# Reshaping a nanobody against a glyoxalase-like domain protein

We start with a 116-residue nanobody, modelled with its three CDR loops and part of its framework against a glyoxalase-like domain protein from Planctomycetota.

The target: MKLHHIGVPVKEKMPDMMNFEPIKCWATDPETTPGRVEYLFFEPGSPITEPVTSVPHLAYRVDNFQEAIQGKQCVVGPMEVVPGLWIGFFWEDGNLIEYHEVPKA

The starting nanobody: EVQLVESGGGLVQAGGSLRLFCAASGFTFSDYIMAWLRQAPGKRREWVALINPLGSTLYADSVKDRFTISRDNAKNTVSLQMNSLKPEDTAIYFCARMEHFAFGLWGQGTQVTVSS

Predicted starting complex, target first:
Amino acid sequence: MKLHHIGVPVKEKMPDMMNFEPIKCWATDPETTPGRVEYLFFEPGSPITEPVTSVPHLAYRVDNFQEAIQGKQCVVGPMEVVPGLWIGFFWEDGNLIEYHEVPKA
Amino acid sequence: EVQLVESGGGLVQAGGSLRLFCAASGFTFSDYIMAWLRQAPGKRREWVALINPLGSTLYADSVKDRFTISRDNAKNTVSLQMNSLKPEDTAIYFCARMEHFAFGLWGQGTQVTVSS
């Protein structure tokens, strides 16, 4: 399990965001931002809801999503946002945590 | 260093076909969802197609049933077969590595021009 990015929701689109249509959001590339921050703007009607749309989160890429979320009560998800990308958000020790998995070939 | 090199673009008449290619290096290709994006003059970049490491795909509605994305994990390549091309498909096409909800672009793109 590795920390992948810090997700930071914003109330307005930023100039360097790209549209991620499948979940009606705009995102920056954490590879190109200091601290691996993924800035996120969620459009009305996104399947991603509160608290994710207003609270920053720590996101981890995990090797087995179903095992990793066992015993967690997701506040958003679990969901498959595109084929093979599973995500879930939950509270842990006062922090909003995301787990996500991309299957390996 | 991460590199994505696109090729295969050109000028084609409406109704024609092109096949785009992307060569990837500098990362574990088989760990990533890969995508094709495009940017028409004066428009924002938009997502066109994506393919996960196991070969499952998703397409934007505007290209569904006309475009086919594929990948070769042994050769670290992604391709996009474009059929029934329309003038509206005119754009610079970029191969991209998906970074969660965003796409990394490391190449110059390849120009596709569809004339009527």

Numbering is sequential along each chain, not by an antibody scheme. The binder's CDR3 lies across the target's strands, with binder F101 among hydrophobic side chains and binder H100 hydrogen bonding to target E38 and E98. CDR1 and CDR2 meet the target around V82, P83, V102 and P103, while the framework rests against target M18, P22 and W26.

Every structure and effect here comes from prediction, and none of the binding has been measured. Each mutant is built on, and compared with, the best design so far, which we call the incumbent. Mutations are always in the binder.

## L50R/N52T

We begin in CDR2, where L50 leans on target V82 and N52 hydrogen bonds to the backbone of target P83. With L50R/N52T, predicted binding is sharply reduced, and the mutant cannot be placed reliably. A charge beside valine could be costly, as could a shortened hydrogen-bonding side chain.

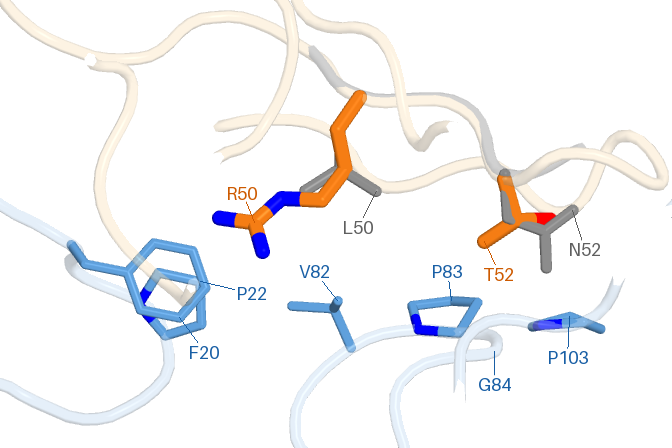
L50R/N52T laid onto the earlier pose near target V82 and P83, with old side chains gray, new ones orange and target residues blue. Here and below, any dashes link polar atoms that lie close in one sampled model; the text follows the consensus of the predictions, so the two can differ.

## A102K

A102K replaces a small CDR3 residue that lies against target A27 and D29. The result is a large predicted loss, with no dependable pose. Lysine might seem a natural partner for the nearby acids, but there is probably too little room for it.

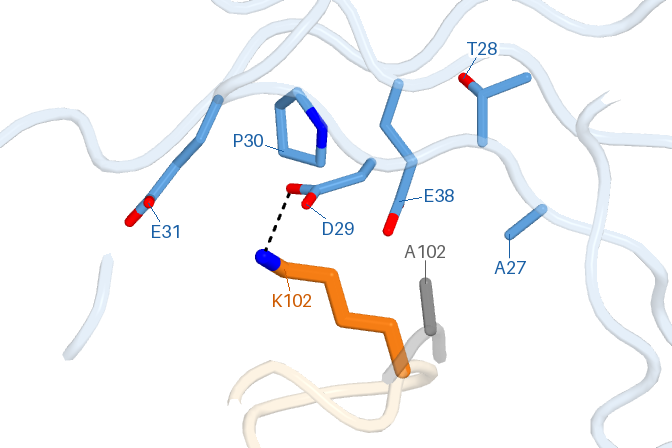
A102K beside target A27, D29 and E31.

## L58W

In CDR2, L58 touches target V82 and P83. L58W is computed to be unfavorable. The tryptophan keeps V82 but trades P83 for target E21 and P22. Across the interface, binder F101 loses target C25 and its backbone hydrogen bond to target E38, so the bulky ring may disturb how CDR3 sits.

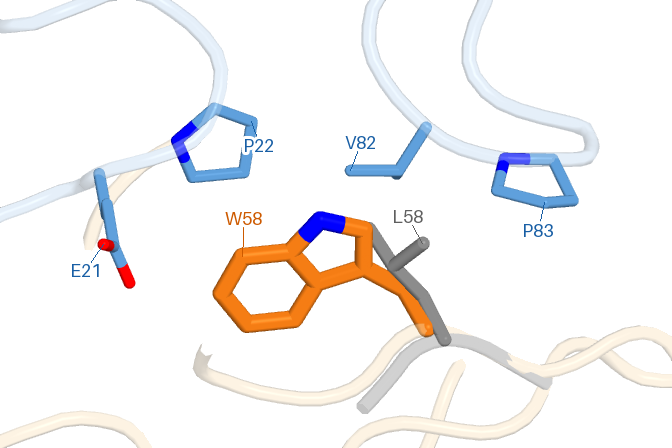
L58W with target E21, P22, V82 and P83.

## S30T/A102P

S30, in CDR1, only grazes target K104 and A105, while A102 sits against target A27 and D29. With S30T/A102P, the modelled interaction gets weaker. The binder shifts: proline meets target M18 and F20, threonine finds no lasting partner, and binder N52 loses its hydrogen bond. New framework contacts apparently do not compensate. Proline may be reshaping CDR3, though its effect is not isolated.

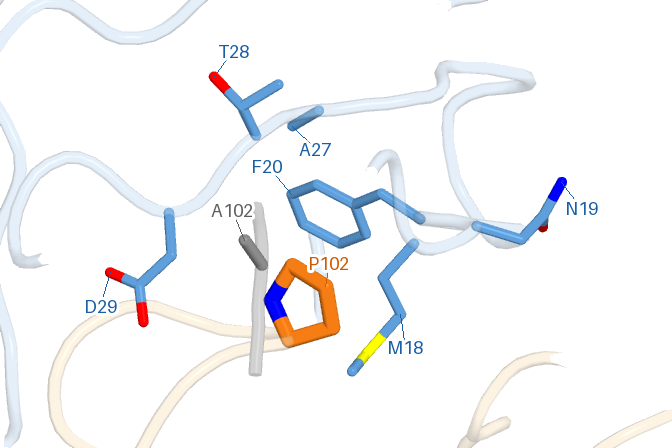
A102P with target M18, F20, A27 and D29.

## I33T/P53Y

Both I33 in CDR1 and P53 in CDR2 touch target V102, and P53 also reaches target P103 and A105. I33T/P53Y is expected to hurt badly, and no convincing complex emerges. Threonine offers less hydrophobic surface, while tyrosine puts bulk where a compact ring shaped the loop. Either could be responsible.

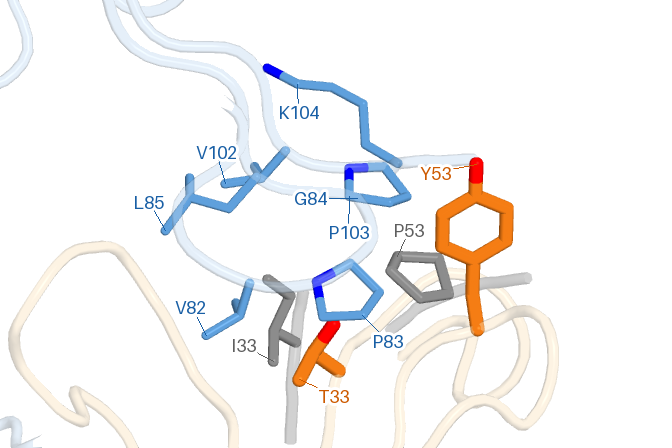
I33T/P53Y near target V102 and P103.

## R97H/F101E

Now to CDR3, where R97 forms a salt bridge with target E31, and F101 nestles among target F20, I23, C25 and I87. R97H/F101E is computed to be strongly unfavorable, leaving the pose uncertain. Histidine is shorter than arginine and mostly neutral, and glutamate would carry charge into a greasy pocket near target E38.

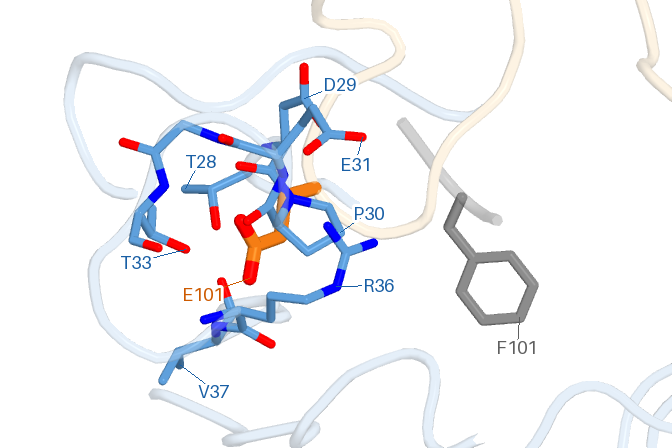
F101E laid onto the earlier pose, with target D29, P30 and E31 among the residues drawn.

## A102L/L105K

A102L/L105K changes the alanine against target A27 and D29, along with a CDR3 leucine that has no stable contact. Predicted binding falls steeply, and the mutant has no well-defined position. Crowding at 102 would agree with the lysine result, although L105 could matter for the loop's own structure.

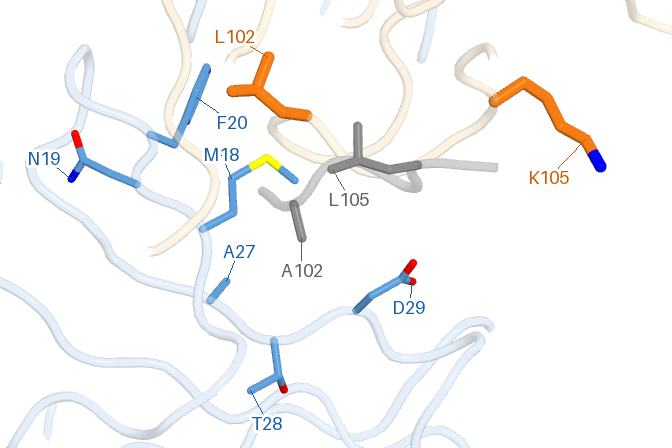
A102L/L105K near target M18, F20, A27 and D29.

## I33Y/M98Q

I33 touches just target V102, and M98 in CDR3 rests on target F20. With I33Y/M98Q, predicted binding is improved, and this mutant becomes the incumbent. Tyrosine spans target V82, P83, V102 and P103 and hydrogen bonds to the backbone of target P83 and L85. Glutamine keeps the F20 contact, while CDR3 gives up some contact with target E38. The tyrosine is the likelier contributor, since its ring and hydroxyl suit a hydrophobic patch with exposed backbone, but the two mutations arrive together.

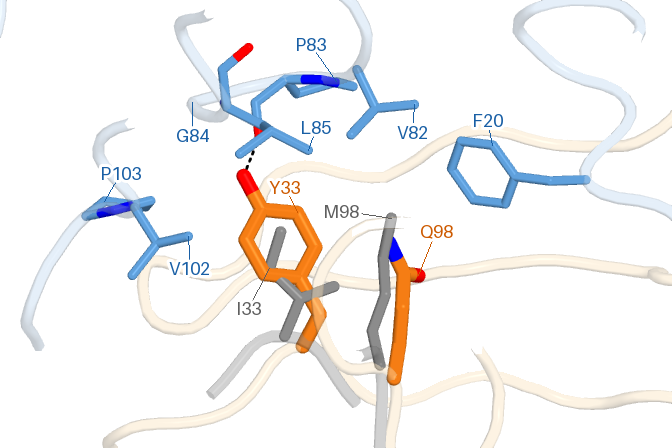
I33Y/M98Q with target F20, V82, P83, L85, V102 and P103.

## L54F/F101S

L54, in CDR2, lies against target P103 and A105, and F101 still fills its hydrophobic pocket. L54F/F101S brings a heavy predicted loss, with no trustworthy pose. Serine would leave that pocket largely empty, which seems explanation enough, though the larger ring at 54 may add to the cost.

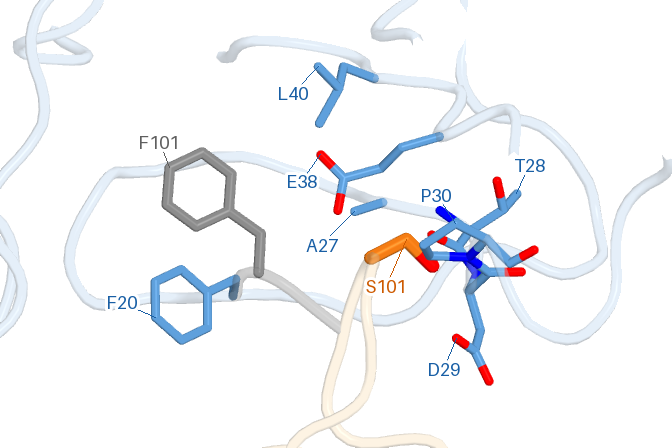
F101S laid onto the earlier pose near target F20, A27 and E38.

## L54V/E99S

Again we change L54, beside target P103 and A105, this time with E99. That glutamate started near the target's acidic D29 and E31; in the incumbent it hydrogen bonds to target H4 and forms a salt bridge with target R61. With L54V/E99S, the modelled interaction gets stronger, and both mutations carry forward. Valine keeps P103, while the new serine and binder Y32 both hydrogen bond to target E31. Removing a negative charge from this acidic neighborhood may be worth more than the salt bridge, though valine's share is unknown.

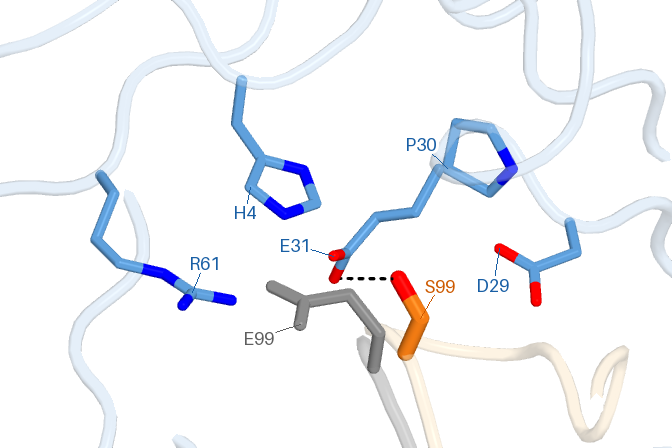
E99S among target H4, D29, E31 and R61.

## N52G/G104L

N52 bonds to the backbone of target P83 and touches target P103, while the backbone of G104, in CDR3, bonds to target D29. Predicted binding is greatly reduced by N52G/G104L, and the placement becomes unreliable. One mutation deletes a hydrogen-bonding side chain; the other adds bulk where the loop may need glycine's flexibility.

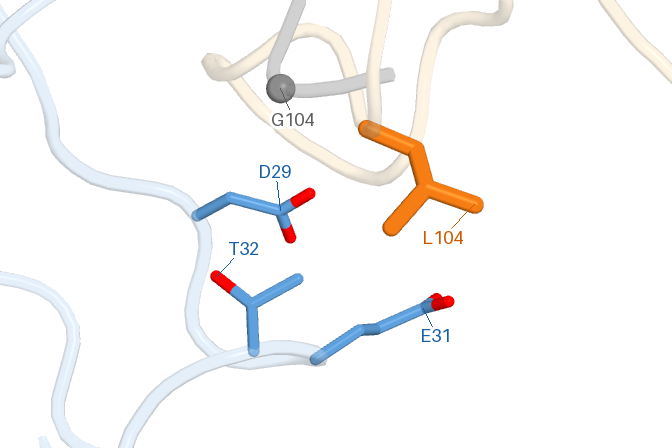
G104L beside target D29, E31 and T32.

## Y33I/S56G

Y33I/S56G restores the original isoleucine in place of the tyrosine bonded to target P83 and L85, and trims a CDR2 serine that brushes target P83. This is computed to be highly unfavorable. Isoleucine reaches only target V102, and binder Y32 and S99 lose their bonds to target E31. Because glycine brushes P83 much as serine did, the evidence points toward the missing tyrosine, without isolating it.

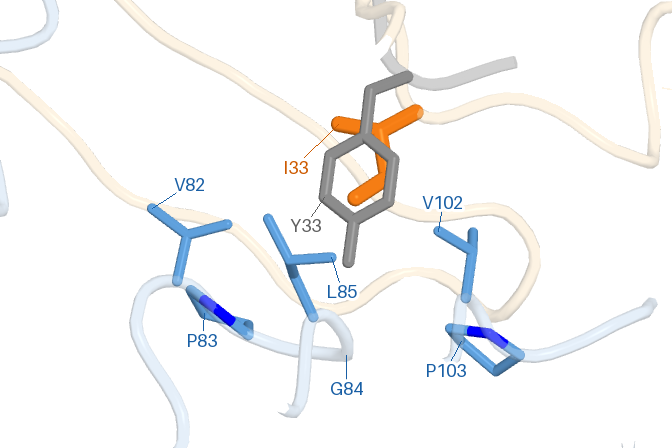
Y33I with target V82, P83, L85, V102 and P103.

## F101I

Here F101 changes alone. Its ring contacts target F20, I23, C25, E38 and I87, and its backbone once more bonds to E38. F101I is expected to hurt. Isoleucine keeps F20, I23 and E38 and adds target A27, but loses C25, I87 and the hydrogen bond. Hydrophobicity alone seems insufficient: the pocket probably calls for the reach and flat shape of the ring.

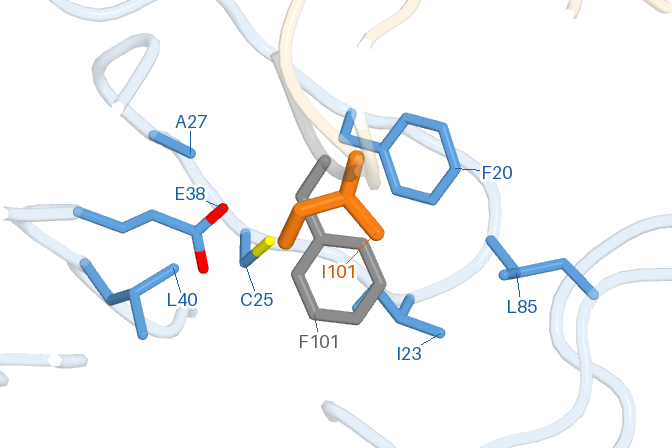
F101I among target F20, I23, C25, A27 and E38.

## S99N

S99 hydrogen bonds to target E31. The single mutation S99N gives a predicted gain and becomes the incumbent. Asparagine bonds to target H4 and D29 instead, and binder R97 regains its salt bridge with E31. Binder W47 also picks up a backbone hydrogen bond to target E21. A neutral amide can both donate and accept hydrogen bonds, so it plausibly links a histidine and an acid better than serine can, without glutamate's charge.

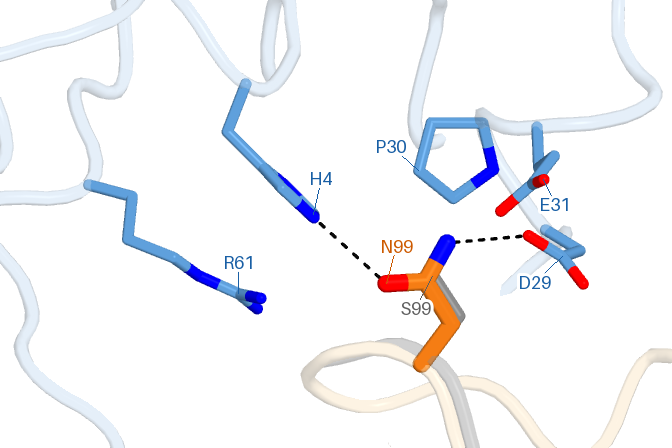
S99N with target H4, D29 and E31.

## R97L/A102V

R97 is paired with target E31, and A102 touches target D29. With R97L/A102V, the modelled interaction gets much weaker, and no reliable pose is found. Leucine cannot make the salt bridge, and valine adds branching in an apparently tight spot. We cannot separate the two costs.

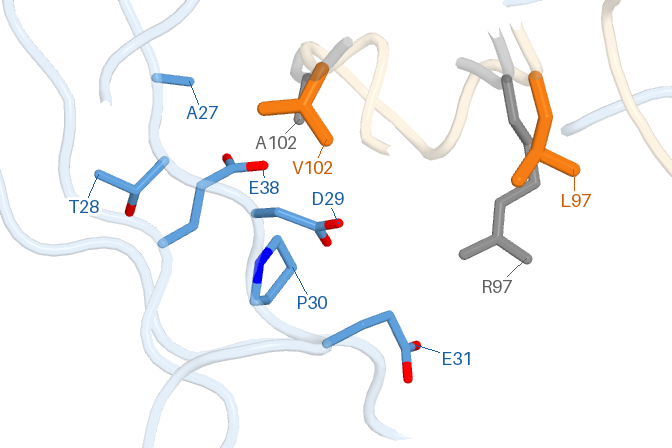
R97L/A102V near target A27, D29 and E31.

## N52S/R97Y

N52S/R97Y changes the residue bonded to the backbone of target P83 and the one paired with target E31. The predicted loss is large. Serine only skims target P83 and P103, and tyrosine hydrogen bonds to target D29 instead of E31. Binder Y32 loses E31 too. Both replacements are polar, but they seem to lack the reach or charge that the original contacts need.

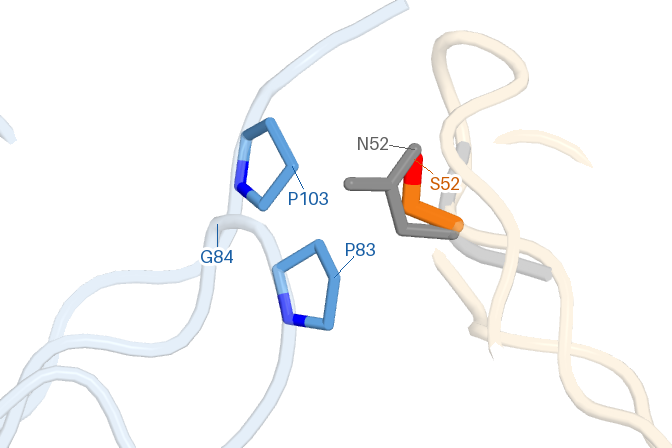
N52S near target P83, G84 and P103.

## S30N/L50I

S30 sits at the fringe, just reaching target A105, while L50 presses against target V82. With S30N/L50I, predicted binding is reduced. Asparagine stays as peripheral as serine, but isoleucine makes only glancing contact with target F20, P22 and V82, and binder W47 loses its bond to target E21. Moving the branch point may be enough to loosen the fit, though S30N could contribute.

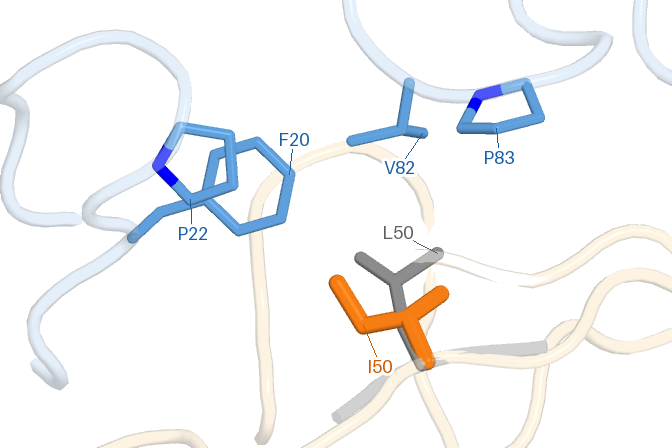
L50I with target F20, P22 and V82.

## Y33S/R97K

Y33 covers target V82, V102 and P103 and bonds to the nearby backbone, while R97 pairs with target E31. Y33S/R97K is expected to hurt considerably. Lysine preserves the salt bridge, but serine holds no consistent contact, and binder N52 slips off target P103. The absent ring is the more likely cause, although that leaves open whether lysine can stand in for arginine.

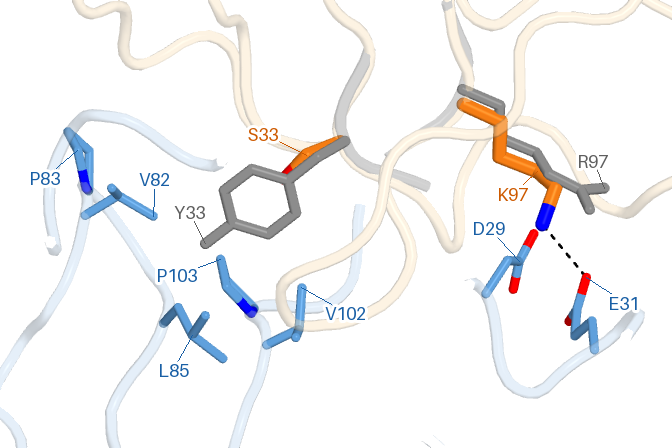
Y33S/R97K with target E31, V82, P83, V102 and P103.

## Y33W/N52E

Y33 and N52 both hydrogen bond to the backbone of target P83, and both touch target P103. Y33W/N52E is computed to be very unfavorable, with no credible pose. Tryptophan is bulkier and lacks the hydroxyl, and a charged glutamate cannot donate a hydrogen bond to a backbone carbonyl, so both links may be broken.

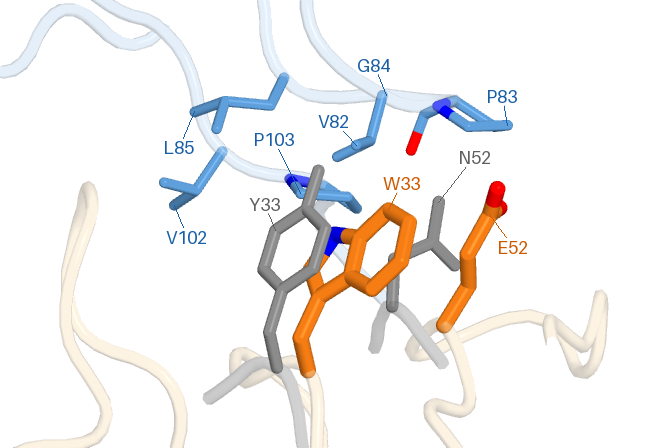
Y33W/N52E near target V82, P83, L85 and P103.

## What this target asks of a binder

The best design overall is the incumbent established by S99N. Relative to the start it carries I33Y/L54V/M98Q/E99N, its predicted binding is greatly improved, and its interface is modelled with confidence.

Its sequence: EVQLVESGGGLVQAGGSLRLFCAASGFTFSDYYMAWLRQAPGKRREWVALINPVGSTLYADSVKDRFTISRDNAKNTVSLQMNSLKPEDTAIYFCARQNHFAFGLWGQGTQVTVSS

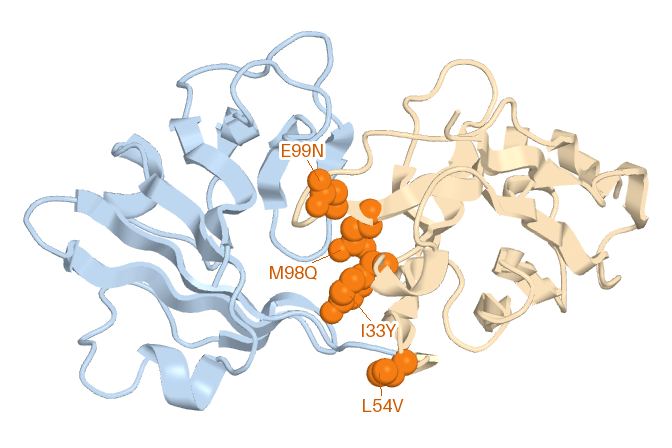
The final complex, with the target pale blue, the binder pale orange and the side chains that differ from the start as orange spheres.

The predictions favor two hydrophobic anchors. One is binder F101, whose ring sits among target F20, I23, C25, L85 and I87. The other is binder Y33, covering target V82, V102 and P103 while bonding to the backbone of P83 and L85. Around it, they favor keeping N52 for its hydrogen bond, leucines at 50 and 58, and compact residues at 53 and 54.

By the target's acidic D29 and E31, they favor arginine at binder position 97, a neutral amide at 99 and a small alanine at 102. Binder H100 bonds to target E38 and E98 in both the starting and final designs, but it is never varied, so its importance is untested.

The things to avoid are extra bulk at 58 or 102, a smaller or charged residue at 101, loss of the tyrosine at 33, and probably negative charge at 99. The evidence is firmest at 58, 99, 101 and 102, where single mutations isolate an effect; elsewhere, these preferences are inferred from mutations made in pairs.